Side-chain substitutions in a minibinder against VacJ

The target is VacJ from Halieaceae, possibly a single domain of the protein. The site combines helical and loop surfaces, with many acidic residues and several aromatic ones. The binder is a helical protein of 93 residues. All structures and changes in binding described here come from computation, with nothing measured.

Target sequence: MLNRDLLIVRLKQPFVDWINDSDPYEDSRHTNLESANKDCAAFLIHDFASENIDDWLEQCYLTLFEEVLEQWYVDESLWPKDRDLKLFKAWCEIEMHGVIIDLVMDPLLDTDFEDI

Starting binder: SPGLTEEEKEELRKATRRMAVRVAQVLRRAKRDGMPPAYTRRRIRDIVEFFLGKFPERLLRYIKSRQKKALRVLMKHVGPTGQAILEAVIASI

The predicted pose of the binder on its target:
């Protein structure tokens, strides 16, 4: 059992509207709420954060917001300008899970990019 | 080719890591939603140009010459179809 909690960021309709309104290629295929949330961004956070999630979110919401915005459009000129906590909560919903079981016996590694 | 400075290597590593995450997200989304290949290529081109277009031409040539190494890292996350798309995009910039 990991010493981390899992935080999932789910997108609400205003975020999905932004995805579609910002599409520079005007593709005929539009994102909807269901498709946008099939593979949500997931974050490992300290396991003590769930005891103080509102306080933690006040400190960290901008990191979450910018991460999910960049997932859809890396061009920051497309992002909403006033990215305060109220906007984050209007566009996103967070979901917390405290039991994470790693079924892989090897340690987690993030060293794959050192060979570049 | 000539070696890179440690600063150049670190900046390249950071950009490649961020780029790999965004490419993998687009490819996973495209697979799950059945997006047209043309849409997927456009999104990946935007990502690659954003992260790599900031480098001087000398560094871009280095990146292109080392494409196999960079793609090895991405292959864990993108599969053969994703590799083909990414190779085509990198070659075109």
């Amino acid at each position: 059992m990991l010493n981390r909690d899992l935080l999932i960021v789910r997108l609400k309709q205003p975020f999905v509207d932004w995805i579609n309104d910002s599409d520079p290629y005007e593709d005929s295929r539009h994102t909807n709420l269901e498709s946008a949330n099939k593979d949500c961004a997931a974050f490992l956070i300290h396991d003590f954060a769930s005891e103080n999630i509102d306080d933690w979110l006040e400190q960290c919401y901008l990191t979450l917001f910018e991460e999910v915005l960049e997932q859809w459009y890396v061009d920051e000129s497309l992002w909403p300008k006033d990215r305060d906590l109220k906007l984050f909560k209007a566009w996103c919903e967070i979901e917390m899970h405290g039991v994470i079981i790693d079924l892989v016996m090897d340690p987690l590694l993030d060293t794959d990019f050192e060979d570049i | 080719s000539p070696g890179l400075t440690e600063e150049e290597k670190e900046e390249l590593r950071k950009a490649t890591r961020r780029m790999a995450v965004r490419v993998a997200q687009v490819l996973r989304r495209a697979k799950r939603d059945g997006m047209p290949p043309a849409y997927t290529r456009r999104r990946i081109r935007d990502i690659v140009e954003f992260f790599l277009g900031k480098f001087p031409e000398r560094l871009l040539r280095y990146i292109k010459s080392r494409q196999k190494k960079a793609l090895r890292v991405l292959m864990k996350h993108v599969g053969p179809t994703g590799q083909a798309i990414l190779e085509a995009v990198i070659a075109s910039i």

Initially, binder helix 1 runs past target F113, E70, Q71 and D39, helix 2 meets target Y25 and V74, and helix 3 lies near target D112. Each step is compared with the baseline, the best design up to that point. Substitutions are always in the binder, and target residues are marked as such.

Step 1. What does K9->L + R32->I do in helix 1? Result: The pair is expected to enhance affinity and becomes the baseline. K9 has no stable contact, while L9 grazes target I116. R32 rests against target D39, whereas I32 lies on target S35 and K38, where a branched hydrocarbon may fit better. Binder R17 also gains a salt bridge to target D110. This step cannot divide the credit between the substitutions.

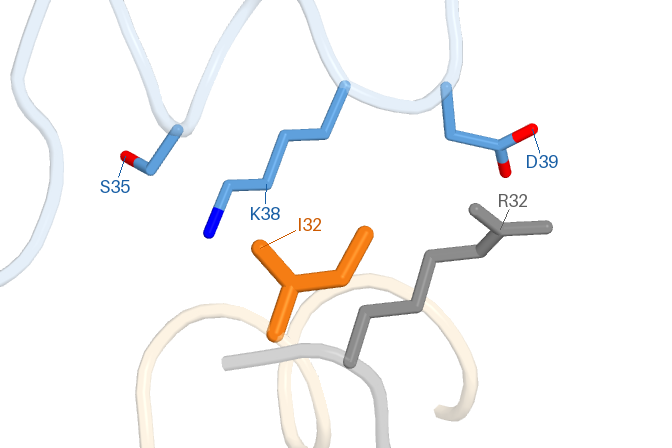
R32->I beside target S35, K38 and D39, with the old side chain gray, the new one orange and target residues blue. Each close-up shows one of several predicted models, with close polar atoms joined by dashes; the description keeps to bonds found in a majority of the models.

Step 2. How does R43->S in helix 2 affect binding? Result: It is expected to reduce affinity and is dropped. R43 lies against target Y25 and Y73 and hydrogen-bonds to the backbone of target W72. Serine keeps none of this, probably because it is too short. Binder Y39 also loses its hold on target D23.

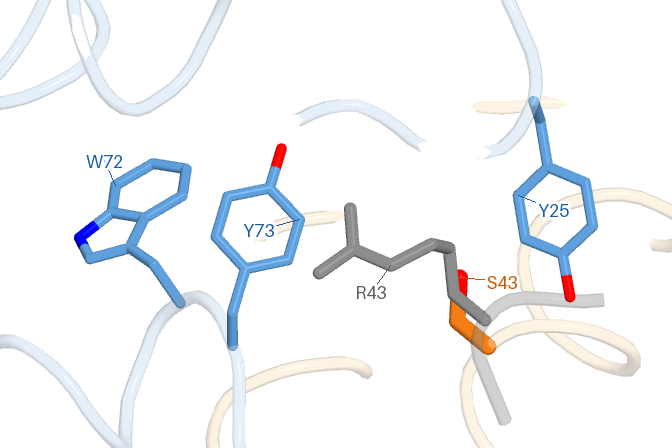
R43->S with target Y25, W72 and Y73.

Step 3. What follows from D33->E + G34->D + M35->R, where helix 1 runs into a loop? Result: Enhanced affinity is expected, and all three join the baseline. D33 hydrogen-bonds to target S35, while the longer E33 bonds to target T31 and makes a backbone hydrogen bond with target H30. Position 34 has no stable contact before or after. Unlike M35, R35 engages the target, resting on its H30 and forming a salt bridge with its D23. These polar contacts plausibly help, though none is tested alone.

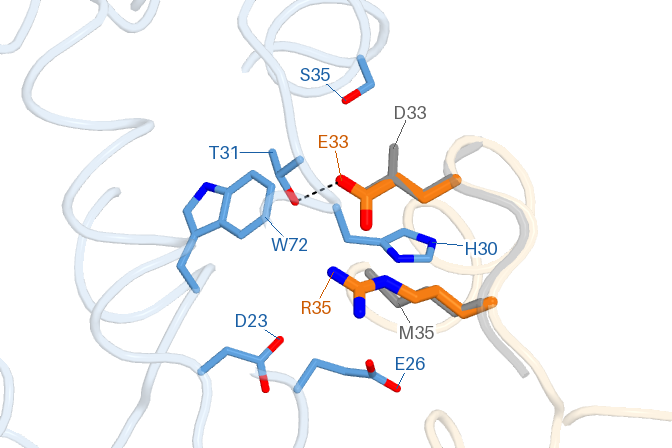
D33->E and M35->R near target D23, H30, T31 and S35.

Step 4. What is the effect of R43->I? Result: This is expected to reduce affinity greatly, with no reliable binding mode found, and R43 stays. Isoleucine lacks arginine's reach and cannot donate a side-chain hydrogen bond to the target W72 backbone. Hydrophobicity alone seems a poor replacement beside target Y25 and Y73.

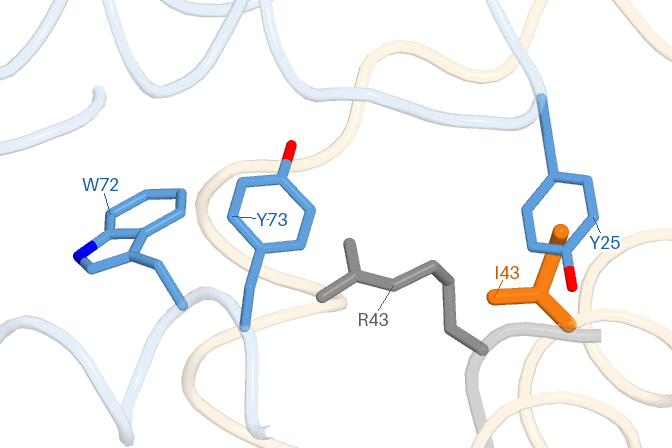
R43->I overlaid on the baseline pose, with target Y25, W72 and Y73.

Step 5. What happens with F51->V in helix 2? Result: Expected affinity is about the same, and the baseline is retained. F51 touches target V74, while the smaller valine has no stable partner. Binder F50 gains contact with target D75, and binder Y39 loses target D23 and Y25. The ring at position 51 appears dispensable.

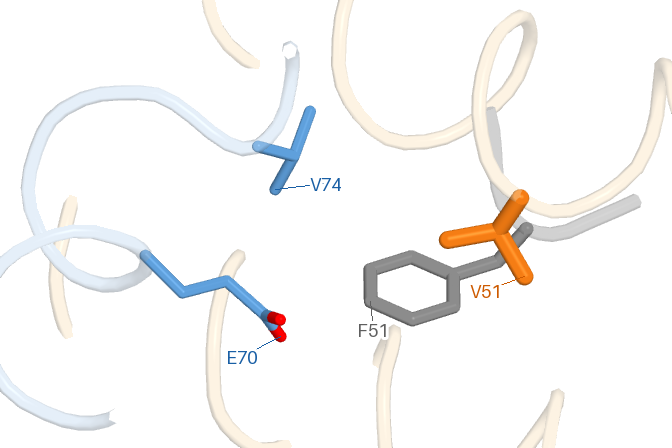
F51->V near target E70 and V74.

Step 6. How does R42->F fare in helix 2? Result: A large reduction in affinity is expected, and the variant, which cannot be placed confidently, is discarded. R42 lies against target Y25. Phenylalanine might seem a natural partner for that ring, but it gives up flexibility and a positive charge that may suit this acidic loop.

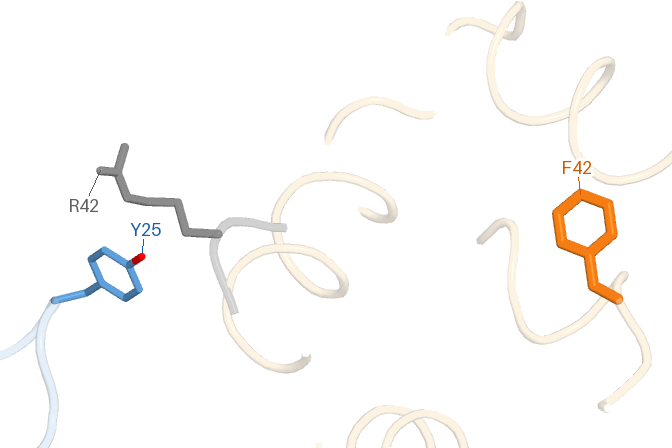
R42->F overlaid on the baseline pose beside target Y25.

Step 7. What does T16->V do in helix 1? Result: It is expected to leave affinity essentially unchanged, so T16 remains. Both side chains touch target F113 and I116. Their shapes are similar, which suggests that the threonine hydroxyl matters little here.

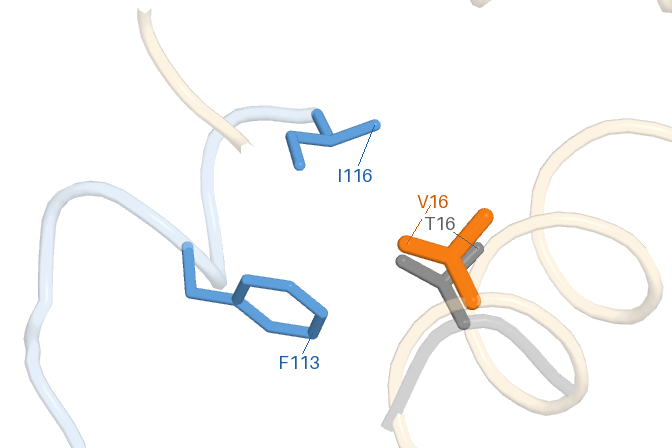
T16->V with target F113 and I116.

Step 8. What comes of R22->E in helix 1? Result: The substitution is expected to reduce affinity and is not kept. R22 forms salt bridges with target E67 and E70. Glutamate still touches target E70 and Q71, and hydrogen-bonds to the latter's backbone, but it puts negative charge beside both acids. Repulsion replacing attraction is the likely cost.

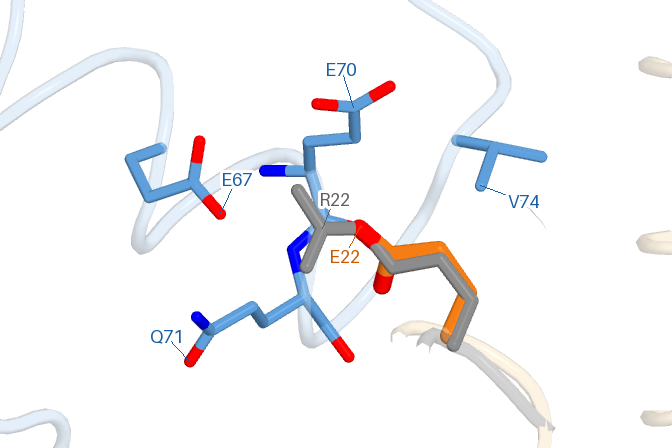
R22->E with target E67, E70, Q71 and V74.

Step 9. How does binding respond to Q25->E in helix 1? Result: Affinity is expected to fall sharply, no dependable pose emerges, and Q25 stays. Glutamine rests on target Q71. Glutamate is nearly the same size, so the likelier problem is added negative charge on an acidic surface, or the loss of the amide's hydrogen-bond donor.

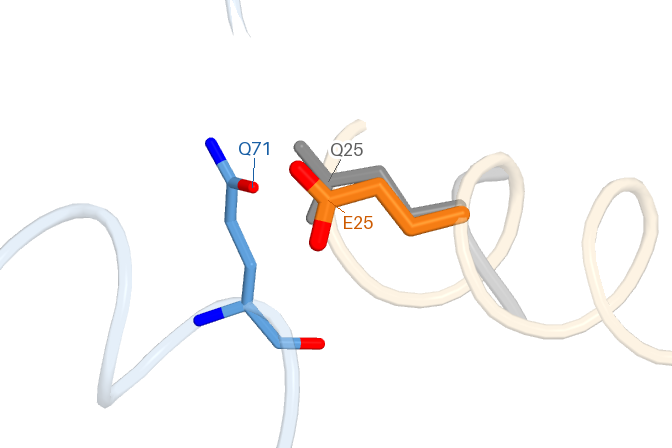
Q25->E overlaid on the baseline pose beside target Q71.

Step 10. What does E33->M + D46->V + A70->G do across the three helices? Result: The set is expected to reduce affinity greatly and is rejected, with no trustworthy pose. In the baseline, E33 hydrogen-bonds to target T31, D46 hydrogen-bonds to target Y25, and A70 touches target I116. The replacements remove those polar groups and the alanine methyl, and glycine may loosen helix 3. Any of these could be responsible.

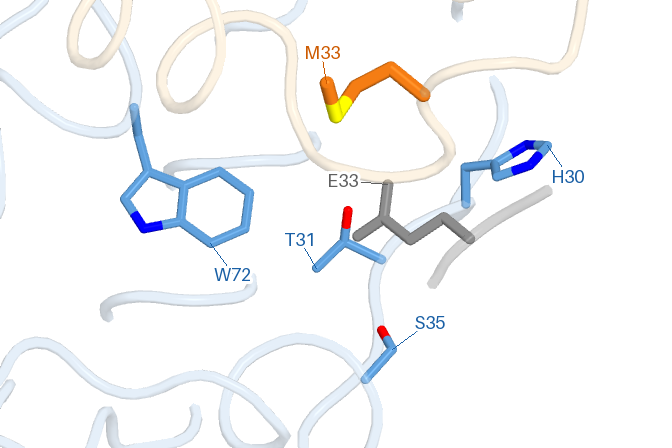
E33->M overlaid on the baseline pose, with target H30, T31, S35 and W72.

Step 11. What is the effect of I32->R? Result: Restoring arginine is expected to reduce affinity, so I32 stays. Isoleucine covers target S35 and K38, while arginine touches only the lysine, which shares its charge. This isolated reversal supports a contribution from I32 in step 1.

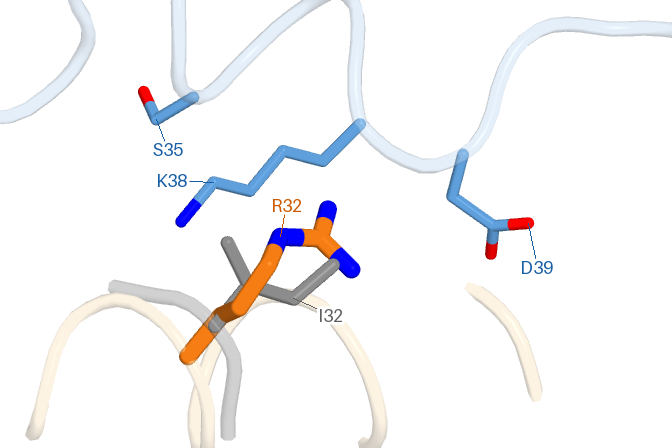
I32->R with target S35, K38 and D39.

Step 12. What happens with H77->K in helix 3? Result: Lysine is expected to enhance affinity and enters the baseline. H77 has no stable contact, and K77 only brushes target D112. Binder R18 gains a salt bridge to target E67, while binder K76 loses one to target D112. Added positive charge may suit the acidic surface, but the contacts do not clearly explain the gain.

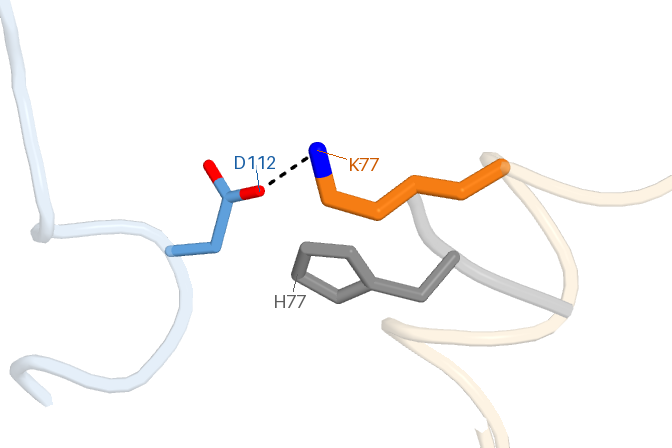
H77->K near target D112, with the previous binder overlaid on the new pose.

Step 13. How does R42->Y fare? Result: Reduced affinity is expected, and R42 is retained. Arginine lies on target Y25, whereas tyrosine meets target P24 instead. Binder R18 also loses target E67 and E70. As in step 6, a neutral ring seems unable to replace the long, charged side chain.

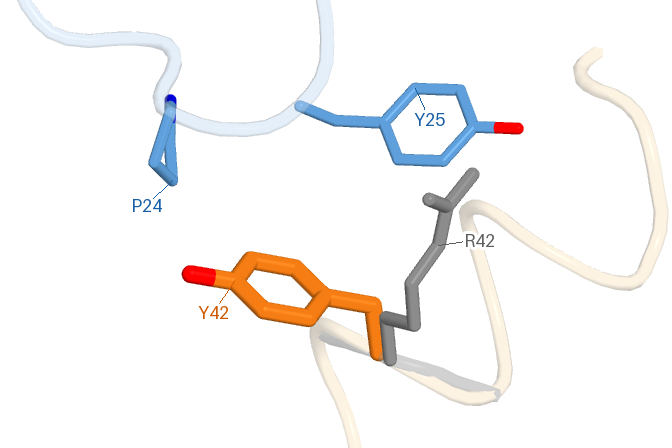
R42->Y with target P24 and Y25.

Step 14. What follows from R28->M + R43->A? Result: Together they are expected to reduce affinity substantially, and neither is kept. M28 still touches target D39 but cannot form R28's salt bridge with it. A43 keeps target Y25 while losing target Y73 and the hydrogen bond to target W72. This fits steps 2 and 4, though the share due to position 28 is unknown.

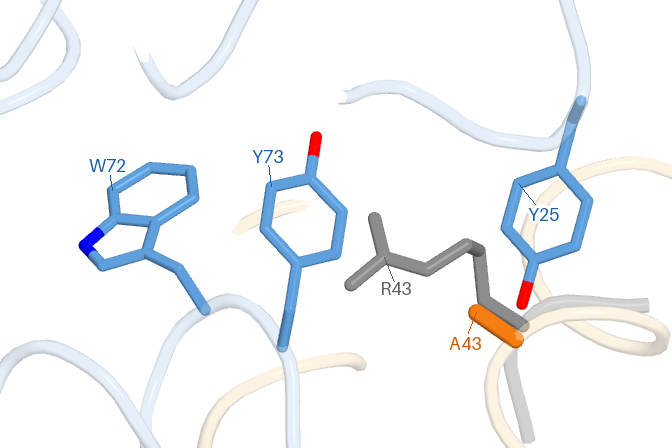
R43->A with target Y25, W72 and Y73.

Step 15. What does K69->I do in helix 3? Result: It is expected to reduce affinity, leaving K69 in place. Lysine lies against target I116, while isoleucine only skims target D112 and D115. A nonpolar group probably suits those acids less well. Binder R72 gains a salt bridge to target D115, but binder R18 loses its bridge to target E67.

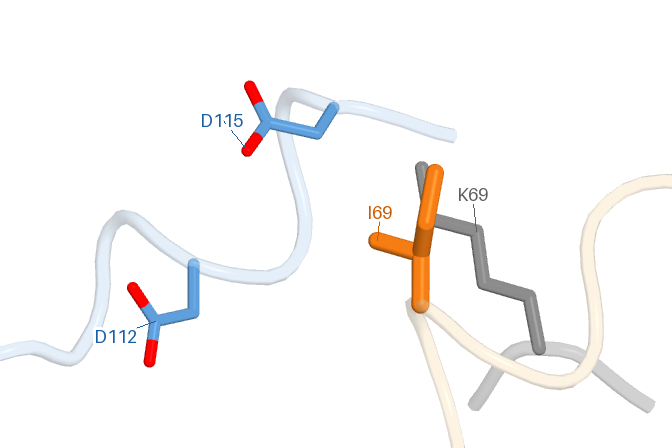
K69->I near target D112 and D115, with the previous binder overlaid on the new pose.

Step 16. What comes of A20->M + R29->V + E33->Y in helix 1? Result: A steep drop in affinity is expected, and the baseline stands. M20 touches target F113, as alanine does. V29 keeps target W72 but loses arginine's hydrogen bond to the target Q71 backbone. Y33 trades glutamate's hydrogen bonds for new ones, including to the backbone of target S35 and A36. New contacts evidently need not help, and no single substitution can be blamed.

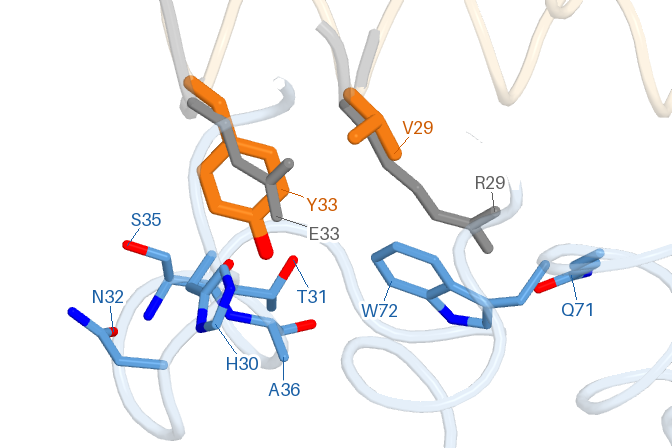
E33->Y and R29->V near target T31, S35, A36, Q71 and W72.

Step 17. How does R22->N + I32->A affect binding? Result: This pair is expected to reduce affinity markedly and is dropped. N22 hydrogen-bonds to target E70 and Q71, but the salt bridges to target E67 and E70 disappear. A32 loses target S35 and scarcely reaches target K38, and the whole binder shifts. Both losses plausibly matter, given steps 8 and 11.

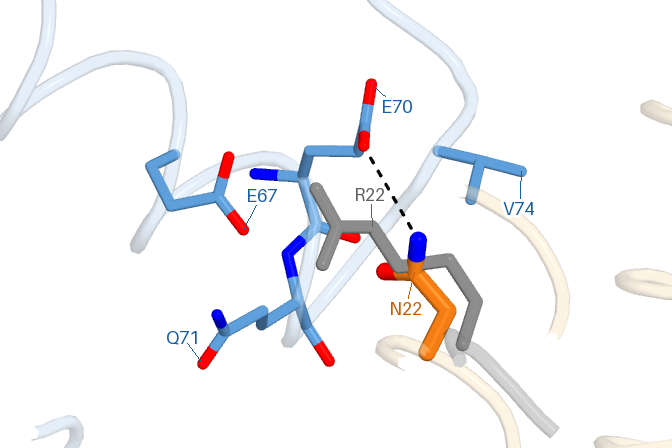
R22->N with target E67, E70, Q71 and V74.

Step 18. What is the effect of D34->M + R42->V + V73->L? Result: Much lower affinity is expected, no credible pose is found, and the set is discarded. In the baseline, D34 grazes target H30, R42 lies on target Y25, and V73 touches target F113. Earlier steps make the loss of R42 a suspect, although the larger leucine could also crowd target F113.

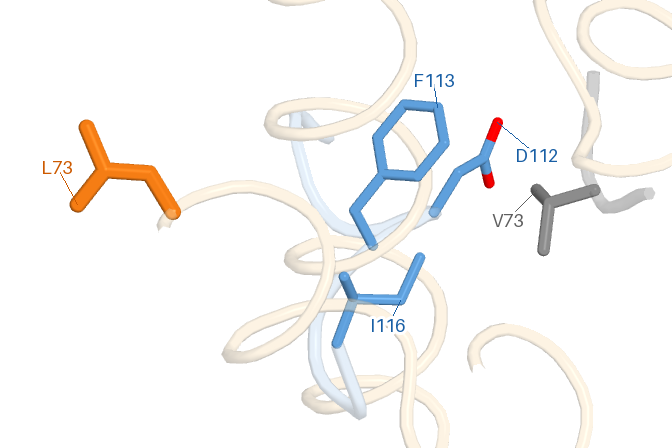
V73->L overlaid on the baseline pose, with target D112, F113 and I116.

Step 19. What happens with R17->H + R28->Y + R42->Y? Result: The combination is expected to reduce affinity and is not adopted. H17 still touches target F113 but hydrogen-bonds to target D110 instead of the F113 backbone. Y28 touches target D39 without arginine's salt bridge, and Y42 keeps contact with target Y25. Lost positive charge is a plausible common cause, although R42->Y alone is already unfavorable.

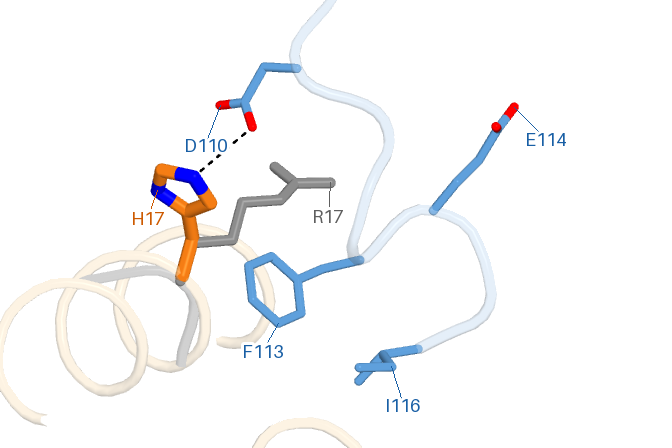
R17->H with target D110, F113, E114 and I116.

The best design overall is the baseline from step 12, carrying K9->L + R32->I + D33->E + G34->D + M35->R + H77->K. It is expected to enhance affinity greatly over the starting binder, and its interface is predicted with confidence.

Final binder: SPGLTEEELEELRKATRRMAVRVAQVLRRAKIEDRPPAYTRRRIRDIVEFFLGKFPERLLRYIKSRQKKALRVLMKKVGPTGQAILEAVIASI

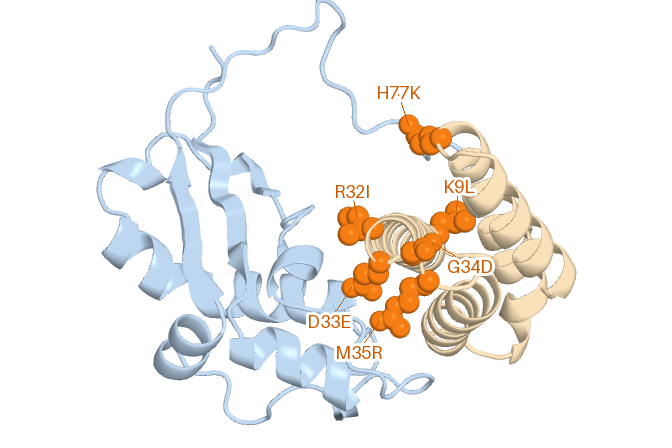
The final complex, with the target pale blue, the binder pale orange and side chains that differ from the start as orange spheres.

Against this target, the predictions favor long, positive side chains facing the acidic and aromatic patches. The clearest cases are binder R22 at target E67 and E70, R42 at target Y25, and R43 at target Y25, W72 and Y73. They also favor neutral Q25 against target Q71, nonpolar I32 over target S35 and K38, and lysines at 69 and 77 near the target's acidic tail. Binder R28, R29, E33, R35 and D46 supply salt bridges or hydrogen bonds that look worth keeping, though they are tested only in combinations. Small side chains at binder 16, 20, 70 and 73 fit against target F113 and I116, and valine is tolerated at 16 and 51.

The predictions disfavor acids at binder 22 and 25, short or nonpolar residues at 43, aromatic rings at 42, arginine at 32 and isoleucine at 69. Across this site, they favor keeping charge and hydrogen bonding matched to the target over simply adding hydrophobic surface.